The target is the ethyl tert-butyl ether degradation protein EthD from Mycobacterium.

Target sequence: MPKAVLIVYTNPVSPERDAEYNKWYDETHLPEVLAVDGFVAASRYRVSAAQAKGVEAPPHRYVSVYEADTEDPQGLLDAMLEGAKDMHLSDSCDLRNASAALWEEITPRVTRA

Starting minibinder sequence: MSEEEAEELAEVSEKIFLLQMMLMYAKRNVEESKGKYPEEDIKKAEEYLKEADEAFSKDEGISIPLFERLVEMLLDILRKFK

A model of the two together, with the target as the first chain:
């Protein structure tokens, strides 16, 4: 099965709502996206305080990586759009400045020898 | 394709998908809000949602000014109808 990742960058609407945003994301949003056929796993990351010297602060503090198995990448996105009808959005999430794109795997996972 | 053209297409693609997701969220919120909000407010929101649907159905795509207008319109709906 061909593999892809949907990579989504978001922020909470304010620092004061960070905990609410993360709770909703982990407890509600991740399961709802994973309920869409084709998505098989998800991981979330926060921007690290440890960066190479001179790196500008990135515009997003959080990234979600949704792993998918699909022979039809456009169909996966269409299924996610249809699935959104059953998803519960938190107003603690800043959708105005969010970013999302689907990336298709071109090199299978490589591990240390 | 030029490097500038590729960068613009990636930017639009990332933003357009999110706008489509916002449209789906807004449709659900308005539907679930029937009976809880004044009928006039629901009808007005449905008119805005139809306008957004029509924008996505056009072959010419969505210009930056239209995109920004749709974002504001959908965010207003999402803030009002929770």
């Amino acid at each position: 099965m061909p593999k892809a990742v949907l990579i989504v960058y978001t922020n909470p609407v304010s620092p004061e709502r960070d905990a609410e945003y993360n709770k909703w994301y982990d407890e509600t949003h991740l399961p709802e996206v994973l309920a869409v056929d084709g998505f098989v796993a998800a991981s979330r990351y926060r921007v690290s305080a440890a960066q190479a010297k001179g790196v500008e602060a990135p515009p997003h503090r959080y990234v979600s990586v949704y792993e998918a198995d699909t022979e039809d990448p456009q169909g996966l996105l269409d299924a996610m759009l249809e699935g959104a009808k059953d998803m519960h959005l938190s107003d603690s999430c800043d959708l105005r400045n969010a970013s999302a794109a689907l990336w298709e795997e071109i090199t299978p996972r490589v591990t240390r020898a | 394709m030029s490097e500038e053209e590729a960068e613009e297409l990636a930017e639009v693609s990332e933003k357009i998908f999110l706008l489509q997701m916002m449209l789906m969220y807004a449709k659900r919120n308005v539907e679930e809000s029937k009976g809880k909000y004044p009928e006039e407010d629901i009808k007005k929101a449905e008119e805005y949602l139809k306008e957004a649907d029509e924008a996505f159905s056009k072959d010419e795509g969505i210009s930056i000014p239209l995109f920004e207008r749709l974002v504001e319109m959908l965010l207003d709906i999402l803030r009002k109808f929770k």

However plausible they seem, the structures and binding effects described here are computed predictions, not measurements.

Problem: Should I prioritize V71Q when choosing which binders to make?

Solution: Yes; predicted binding rises sharply, and this mutant becomes the incumbent, the design that further mutations build on. Val71, on the binder's third helix, only grazes target Arg96. The longer glutamine rests against that loop residue and hydrogen-bonds to its backbone, which a valine side chain cannot do and which probably explains the gain. Binder Glu14 also picks up a backbone-to-backbone hydrogen bond with target Ala100.

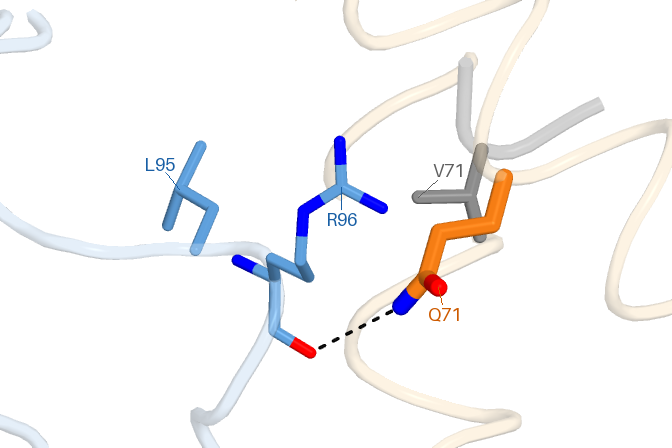
V71Q, with the old side chain in gray, the new one in orange, and target Leu95 and Arg96 in blue. In every panel, a dashed line is a polar contact in that particular model; a bond that most other predictions lack is treated as absent in the text.

Problem: Could you assess whether F17D makes the incumbent a better or a worse binder?

Solution: A much worse binder, by prediction. Phe17, on the binder's first helix, lies against a hydrophobic helical patch formed by target Leu77, Met80 and Leu81. The aspartate mutant cannot be placed reliably, so its contacts are unknown, but a short, charged side chain is presumably costly to bury there.

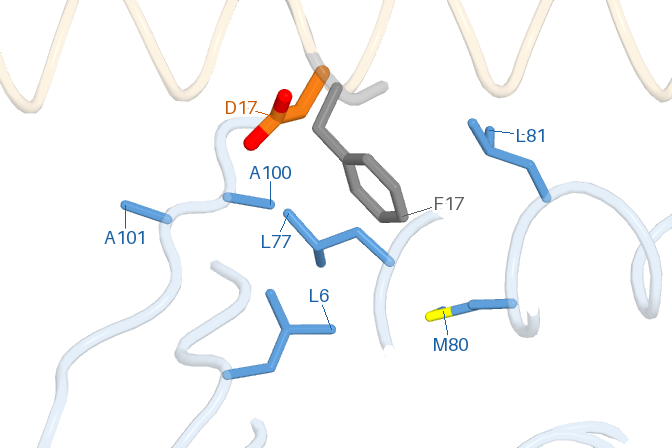
F17D laid onto the incumbent's pose, near target Leu77, Met80 and Leu81.

Problem: What happens to binding in the mutant carrying Q71E and E72D?

Solution: It is predicted to go down, so the incumbent stays. Binder position 72 keeps its salt bridge to target Arg96, while position 71 trades its packing and its hydrogen bond to that residue's backbone for a salt bridge. Binder Arg28 gains contact with target His88, but binder Glu14 loses its backbone bond to target Ala100. Added charge may be a poor substitute for the glutamine amide, though this pair alone cannot show which mutation is responsible.

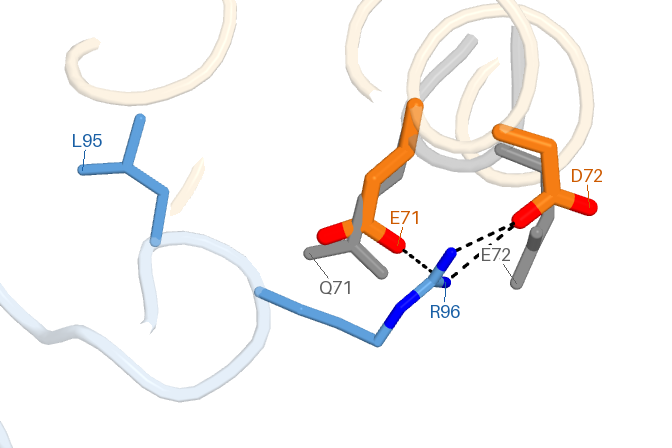
Q71E and E72D beside target Leu95 and Arg96.

Problem: True or false: K15E with L18R would boost the binder's affinity for the target.

Solution: False; predicted affinity drops steeply, and neither is kept. Binder Lys15 brushes target residues 96 to 98, whereas Glu15 makes no lasting contact. Binder Leu18 covers target Ala98, Ser99 and Ala100; arginine keeps only the Ala98 packing and hydrogen-bonds to the backbones of Arg96 and Ala98. Among other shifts, binder Glu14 loses its backbone bond and binder Met22 leaves target Leu95. The new polar contacts seem not to repay the lost fit, though either mutation could contribute.

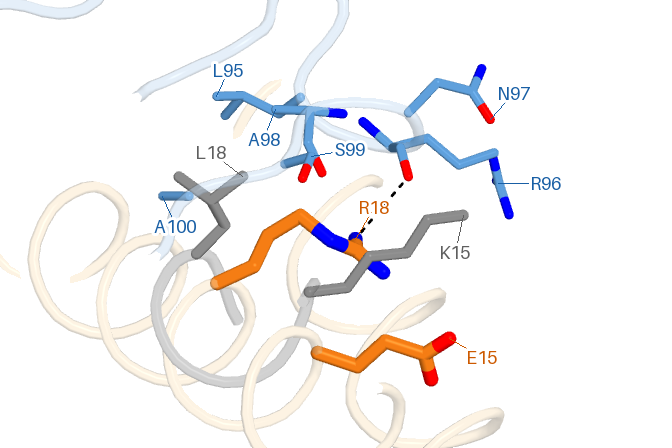
K15E and L18R along target residues Leu95 to Ala100.

Problem: In which direction does affinity move with E14R and R28K?

Solution: Upward, in the prediction, and both mutations join V71Q in the incumbent. Binder Arg14 makes the same backbone bond to target Ala100 as glutamate does. Binder Arg28 hydrogen-bonds to the backbones of target Lys85 and Met87; lysine keeps the Met87 bond and leans against Lys85. These contacts do not explain the gain, and neither mutation can be credited alone.

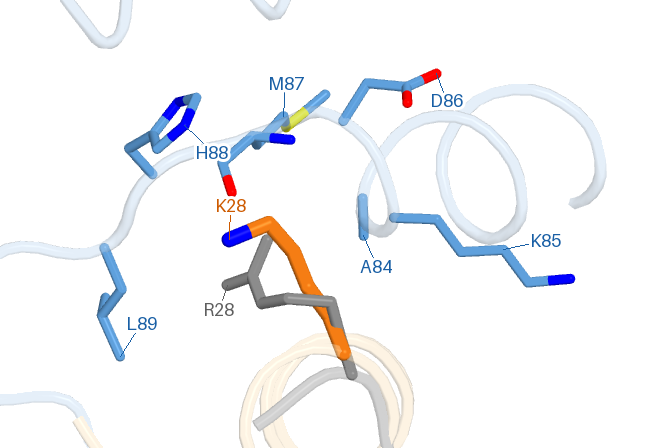
R28K beside target residues Ala84 to Leu89.

Problem: Does the mutant with F17L and K28M enhance binding to the target?

Solution: No, it greatly reduces predicted binding. Binder Leu17 still meets target Met80 and Leu81 and adds Ala100, but misses the Leu77 that phenylalanine reaches. Binder Met28 stays against target Lys85, yet has no amine to bond with the Met87 backbone. Binder Met24 also slips off target Lys85. Both lost reach and lost hydrogen bonding may matter.

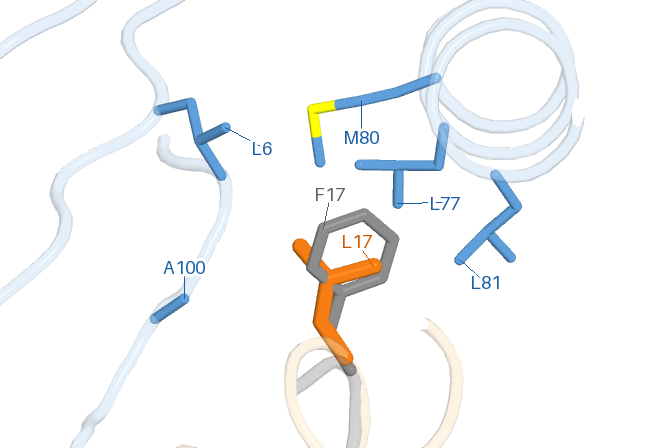
F17L among target Leu77, Met80, Leu81 and Ala100.

Problem: Does M21L deserve priority among the binders to make?

Solution: No, deprioritize it; modelled binding falls. Binder Met21 spans Met80, Leu81 and Ala84 on the target helix, while leucine gives up Ala84. Both side chains are hydrophobic, so methionine's longer, unbranched shape is the likely advantage.

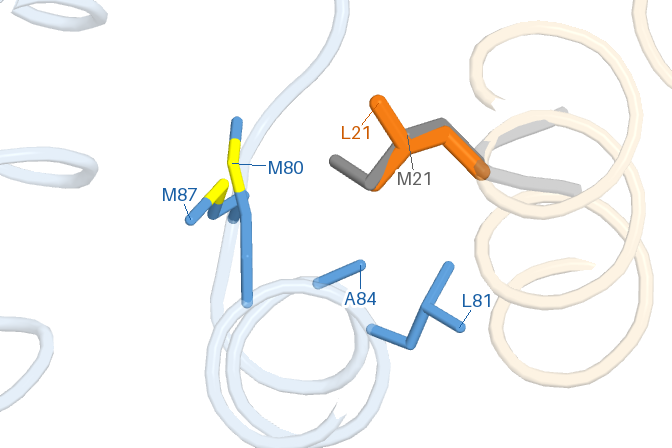
M21L facing target Met80, Leu81 and Ala84.

Problem: Would you judge whether E72D gives a better or a worse binder?

Solution: Neither; predicted binding stays comparable, and the incumbent keeps Glu72. Either acid forms the salt bridge with target Arg96, and an extra hydrogen bond from binder Gln71 to that arginine brings no evident benefit. This tolerance suggests that Q71E is the costly half of the earlier Q71E and E72D pair.

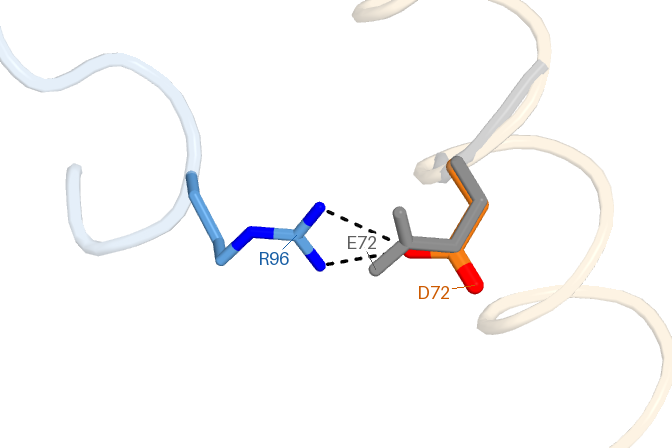
E72D next to target Arg96.

Problem: What happens to binding when M22A and K28L are combined?

Solution: It is expected to go far down. In the incumbent, Met22 touches target Leu95, and Lys28 engages target Lys85 and the Met87 backbone. No trustworthy bound arrangement emerges for the mutant. Alanine offers little packing surface and leucine's side chain cannot donate a hydrogen bond, so either could be at fault.

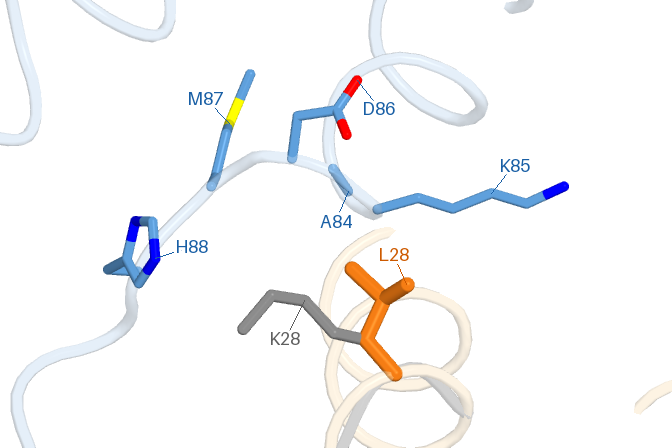
K28L laid onto the incumbent's pose, beside target residues Ala84 to His88.

Problem: True or false: L75Q would raise affinity for the target.

Solution: False; computed affinity goes down a long way. Leucine and glutamine at binder position 75 both lie against target Arg96. Elsewhere, binder Tyr25 shifts from target Ala84 to Leu95, and binder Lys28 loses its bond to target Met87. A nonpolar side chain may better suit the hydrocarbon stem of Arg96, although the local contact alone does not explain so large a loss.

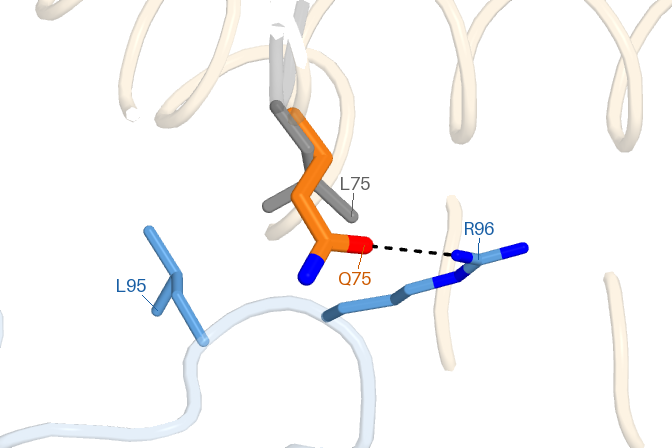
L75Q against target Leu95 and Arg96.

Problem: Which way does affinity move with Q71W?

Solution: Steeply downward, as modelled. Binder Trp71 lies against target Leu95 and Arg96 but lacks glutamine's hydrogen bond to the Arg96 backbone. Valine and glutamate also lack that bond and appear in poorer designs, which suggests it is worth more here than bulk or charge.

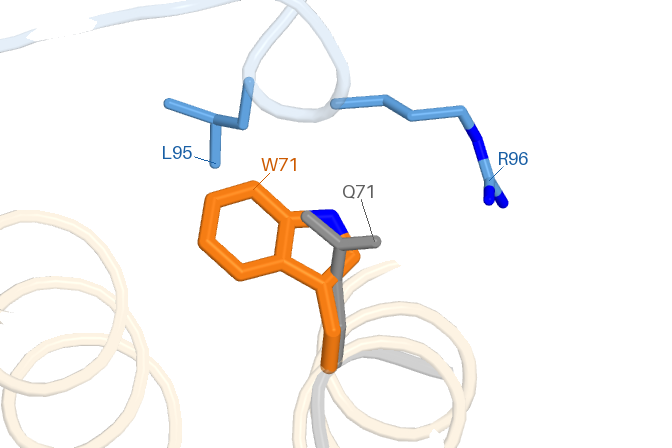
Q71W alongside target Leu95 and Arg96.

Problem: Does combining L75W with K82R enhance binding?

Solution: No, it reduces predicted binding. Binder Trp75 keeps leucine's contact with target Arg96 and extends to Val13. Binder Arg82 preserves lysine's salt bridge to target Asp91 but comes close to the like charge of target Arg17. Binder Arg14 also loses its backbone bond to target Ala100. Repulsion, the bulk of the indole, or both could outweigh the added packing.

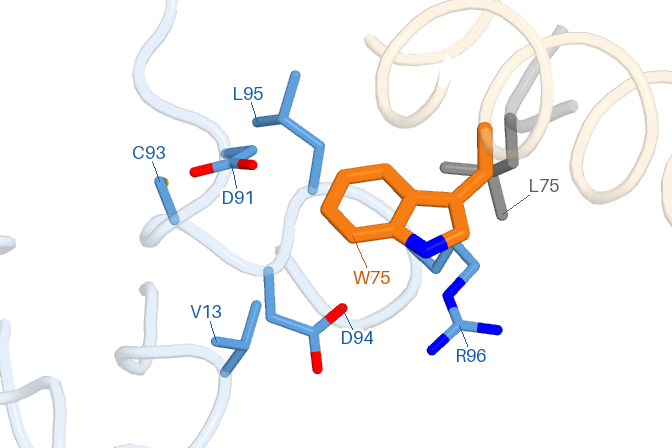
L75W with target Val13, Asp91, Leu95 and Arg96.

Problem: Should L78W be a priority when picking binders to make?

Solution: No; binding is predicted to fall. Binder Leu78 sits against target Leu89, and tryptophan spreads further along that loop to Ser90 and Asp91. Covering polar residues with a large ring may displace their water without compensation, so a wider contact need not be a better one.

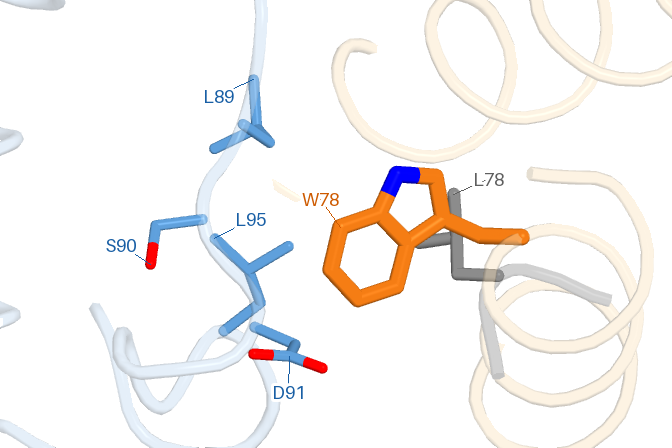
L78W by target Leu89, Ser90 and Asp91.

Problem: Can you assess whether K28I turns the incumbent into a better or a worse binder?

Solution: A far worse one, according to the prediction. Binder Ile28 retains lysine's contact with target Lys85 but cannot hydrogen-bond to the Met87 backbone. With no second mutation involved, the result points to a need for a long, positively charged donor here, consistent with the mutants containing K28M and K28L.

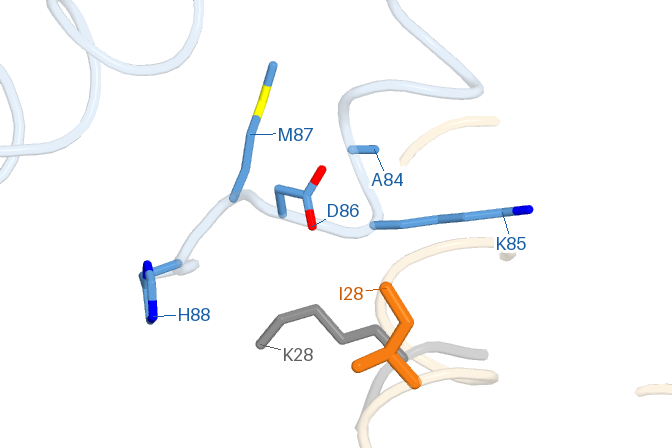
K28I near target Lys85, Asp86 and Met87.

Problem: What becomes of binding in the Q20S mutant?

Solution: Computed binding goes down. Serine at binder position 20 still touches target Leu81, as glutamine does, but binder Met24, one helical turn away, loses target Lys85. The longer side chain may support packing along the target helix, though the evidence is indirect.

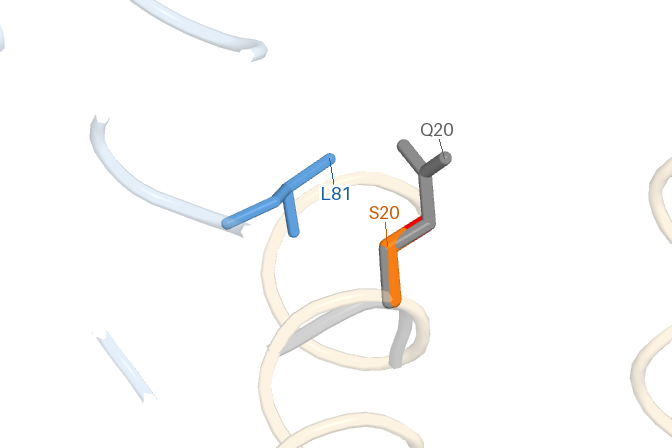
Q20S next to target Leu81.

Problem: True or false: Y25A would strengthen the binder's hold on the target.

Solution: False; predicted affinity declines. Binder Tyr25 bridges target Ala84 and Leu89, whereas alanine meets only Leu89. Some new contacts form elsewhere, but binder Arg14, Met24 and Leu78 lose theirs with target Ala100, Leu81 and Leu89, respectively. The ring probably fills space between the target's helix and loop and helps seat the binder.

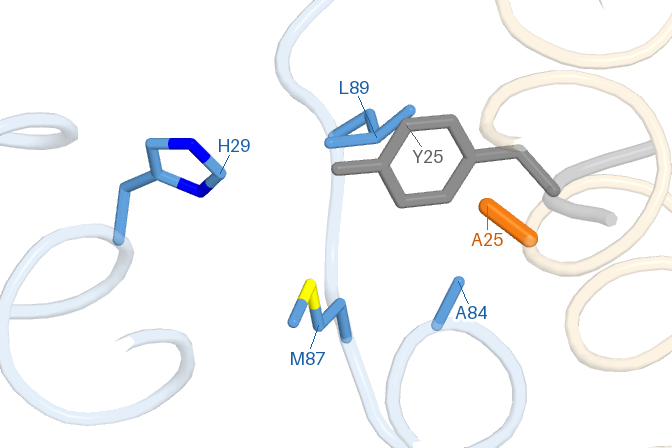
Y25A among target His29, Ala84, Met87 and Leu89.

Problem: In which direction does L18I move affinity for the target?

Solution: Upward, by computation, and this mutant becomes the incumbent. Binder Ile18 covers the same target residues as leucine: Ala98, Ser99 and Ala100. Branching closer to the backbone may fit the start of this strand more snugly, but the unchanged contacts leave the reason open.

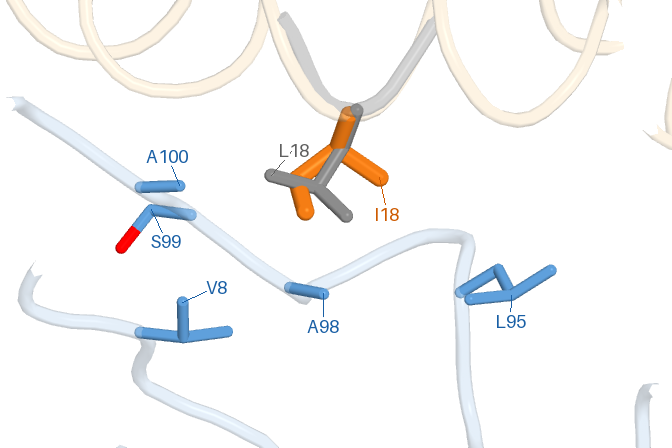
L18I against target Ala98, Ser99 and Ala100.

Problem: Does the I18R mutant enhance binding to the target?

Solution: No, it severely reduces modelled binding. Binder Arg18 hydrogen-bonds to the backbones of target Leu95 and Ala98 and lies along Arg96 and Ala98, abandoning isoleucine's contacts with Ser99 and Ala100. Binder Arg14 and Gln71 lose their bonds to the target backbone, and binder Lys15 leaves target Asn97. Arginine here appears to disrupt its surroundings, so L18R could well account for the earlier loss seen with K15E.

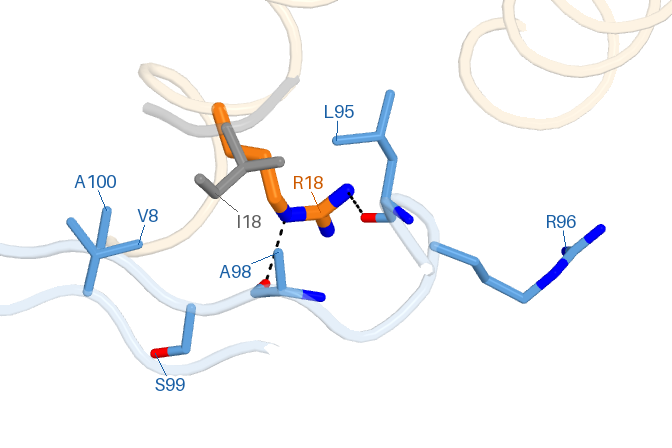
I18R with target Leu95, Arg96, Ala98, Ser99 and Ala100.

Problem: Should I prioritize a binder carrying F17N?

Solution: No; expected binding falls, and Phe17 stays. Binder Asn17 touches target Ala100 and hydrogen-bonds to its backbone, but gives up phenylalanine's contacts with Leu77, Met80 and Leu81. Binder Met24 also loses target Ala84. As with aspartate and leucine, poorer coverage of the hydrophobic patch is the likely cost.

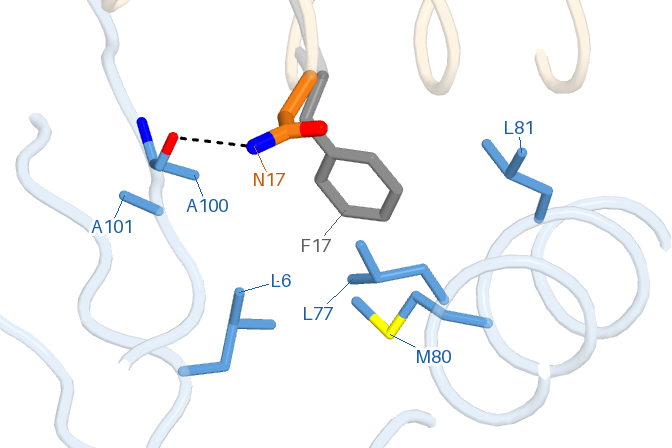
F17N near target Leu77, Met80, Leu81 and Ala100.

The best design overall carries E14R, L18I, R28K and V71Q. It is predicted to bind far better than the start, and its interface is modelled with confidence.

Final sequence: MSEEEAEELAEVSRKIFILQMMLMYAKKNVEESKGKYPEEDIKKAEEYLKEADEAFSKDEGISIPLFERLQEMLLDILRKFK

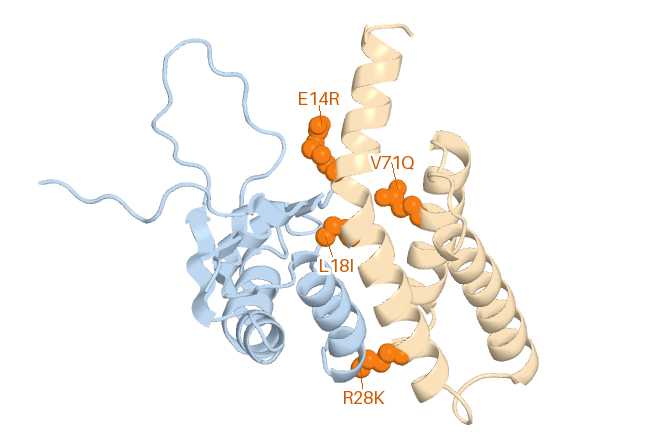
The final complex, with the target in pale blue, the binder in pale orange, and the side chains changed by E14R, L18I, R28K and V71Q as orange spheres.

Against this target, the predictions favor well-fitted hydrophobic side chains on the binder's first helix: aromatic Phe17 over target Leu77, Met80 and Leu81, flexible Met21 reaching target Ala84, and Tyr25 spanning target Ala84 and Leu89. Isoleucine is the preferred residue tried at binder position 18, facing target Ala98 to Ala100, and glutamine outranks serine at position 20.

They also favor hydrogen bonds to the target's loop backbone, from a basic residue at binder position 28 to target Met87 and from binder Gln71 to target Arg96. That arginine pairs about equally well with either acid at binder position 72. Leucines suit binder positions 75 and 78, and binder Lys82 supplies a salt bridge to target Asp91. The benefit of binder Arg14 and Lys28 over the starting residues is supported only as a pair.

The predictions argue against polar replacements at binder positions 17, 18 and 75, nonpolar ones at 28, shorter side chains at 21 and 25, and tryptophan at the third-helix sites tried. Here, new contacts tend not to pay when they displace hydrophobic packing or an existing bond to the target's backbone.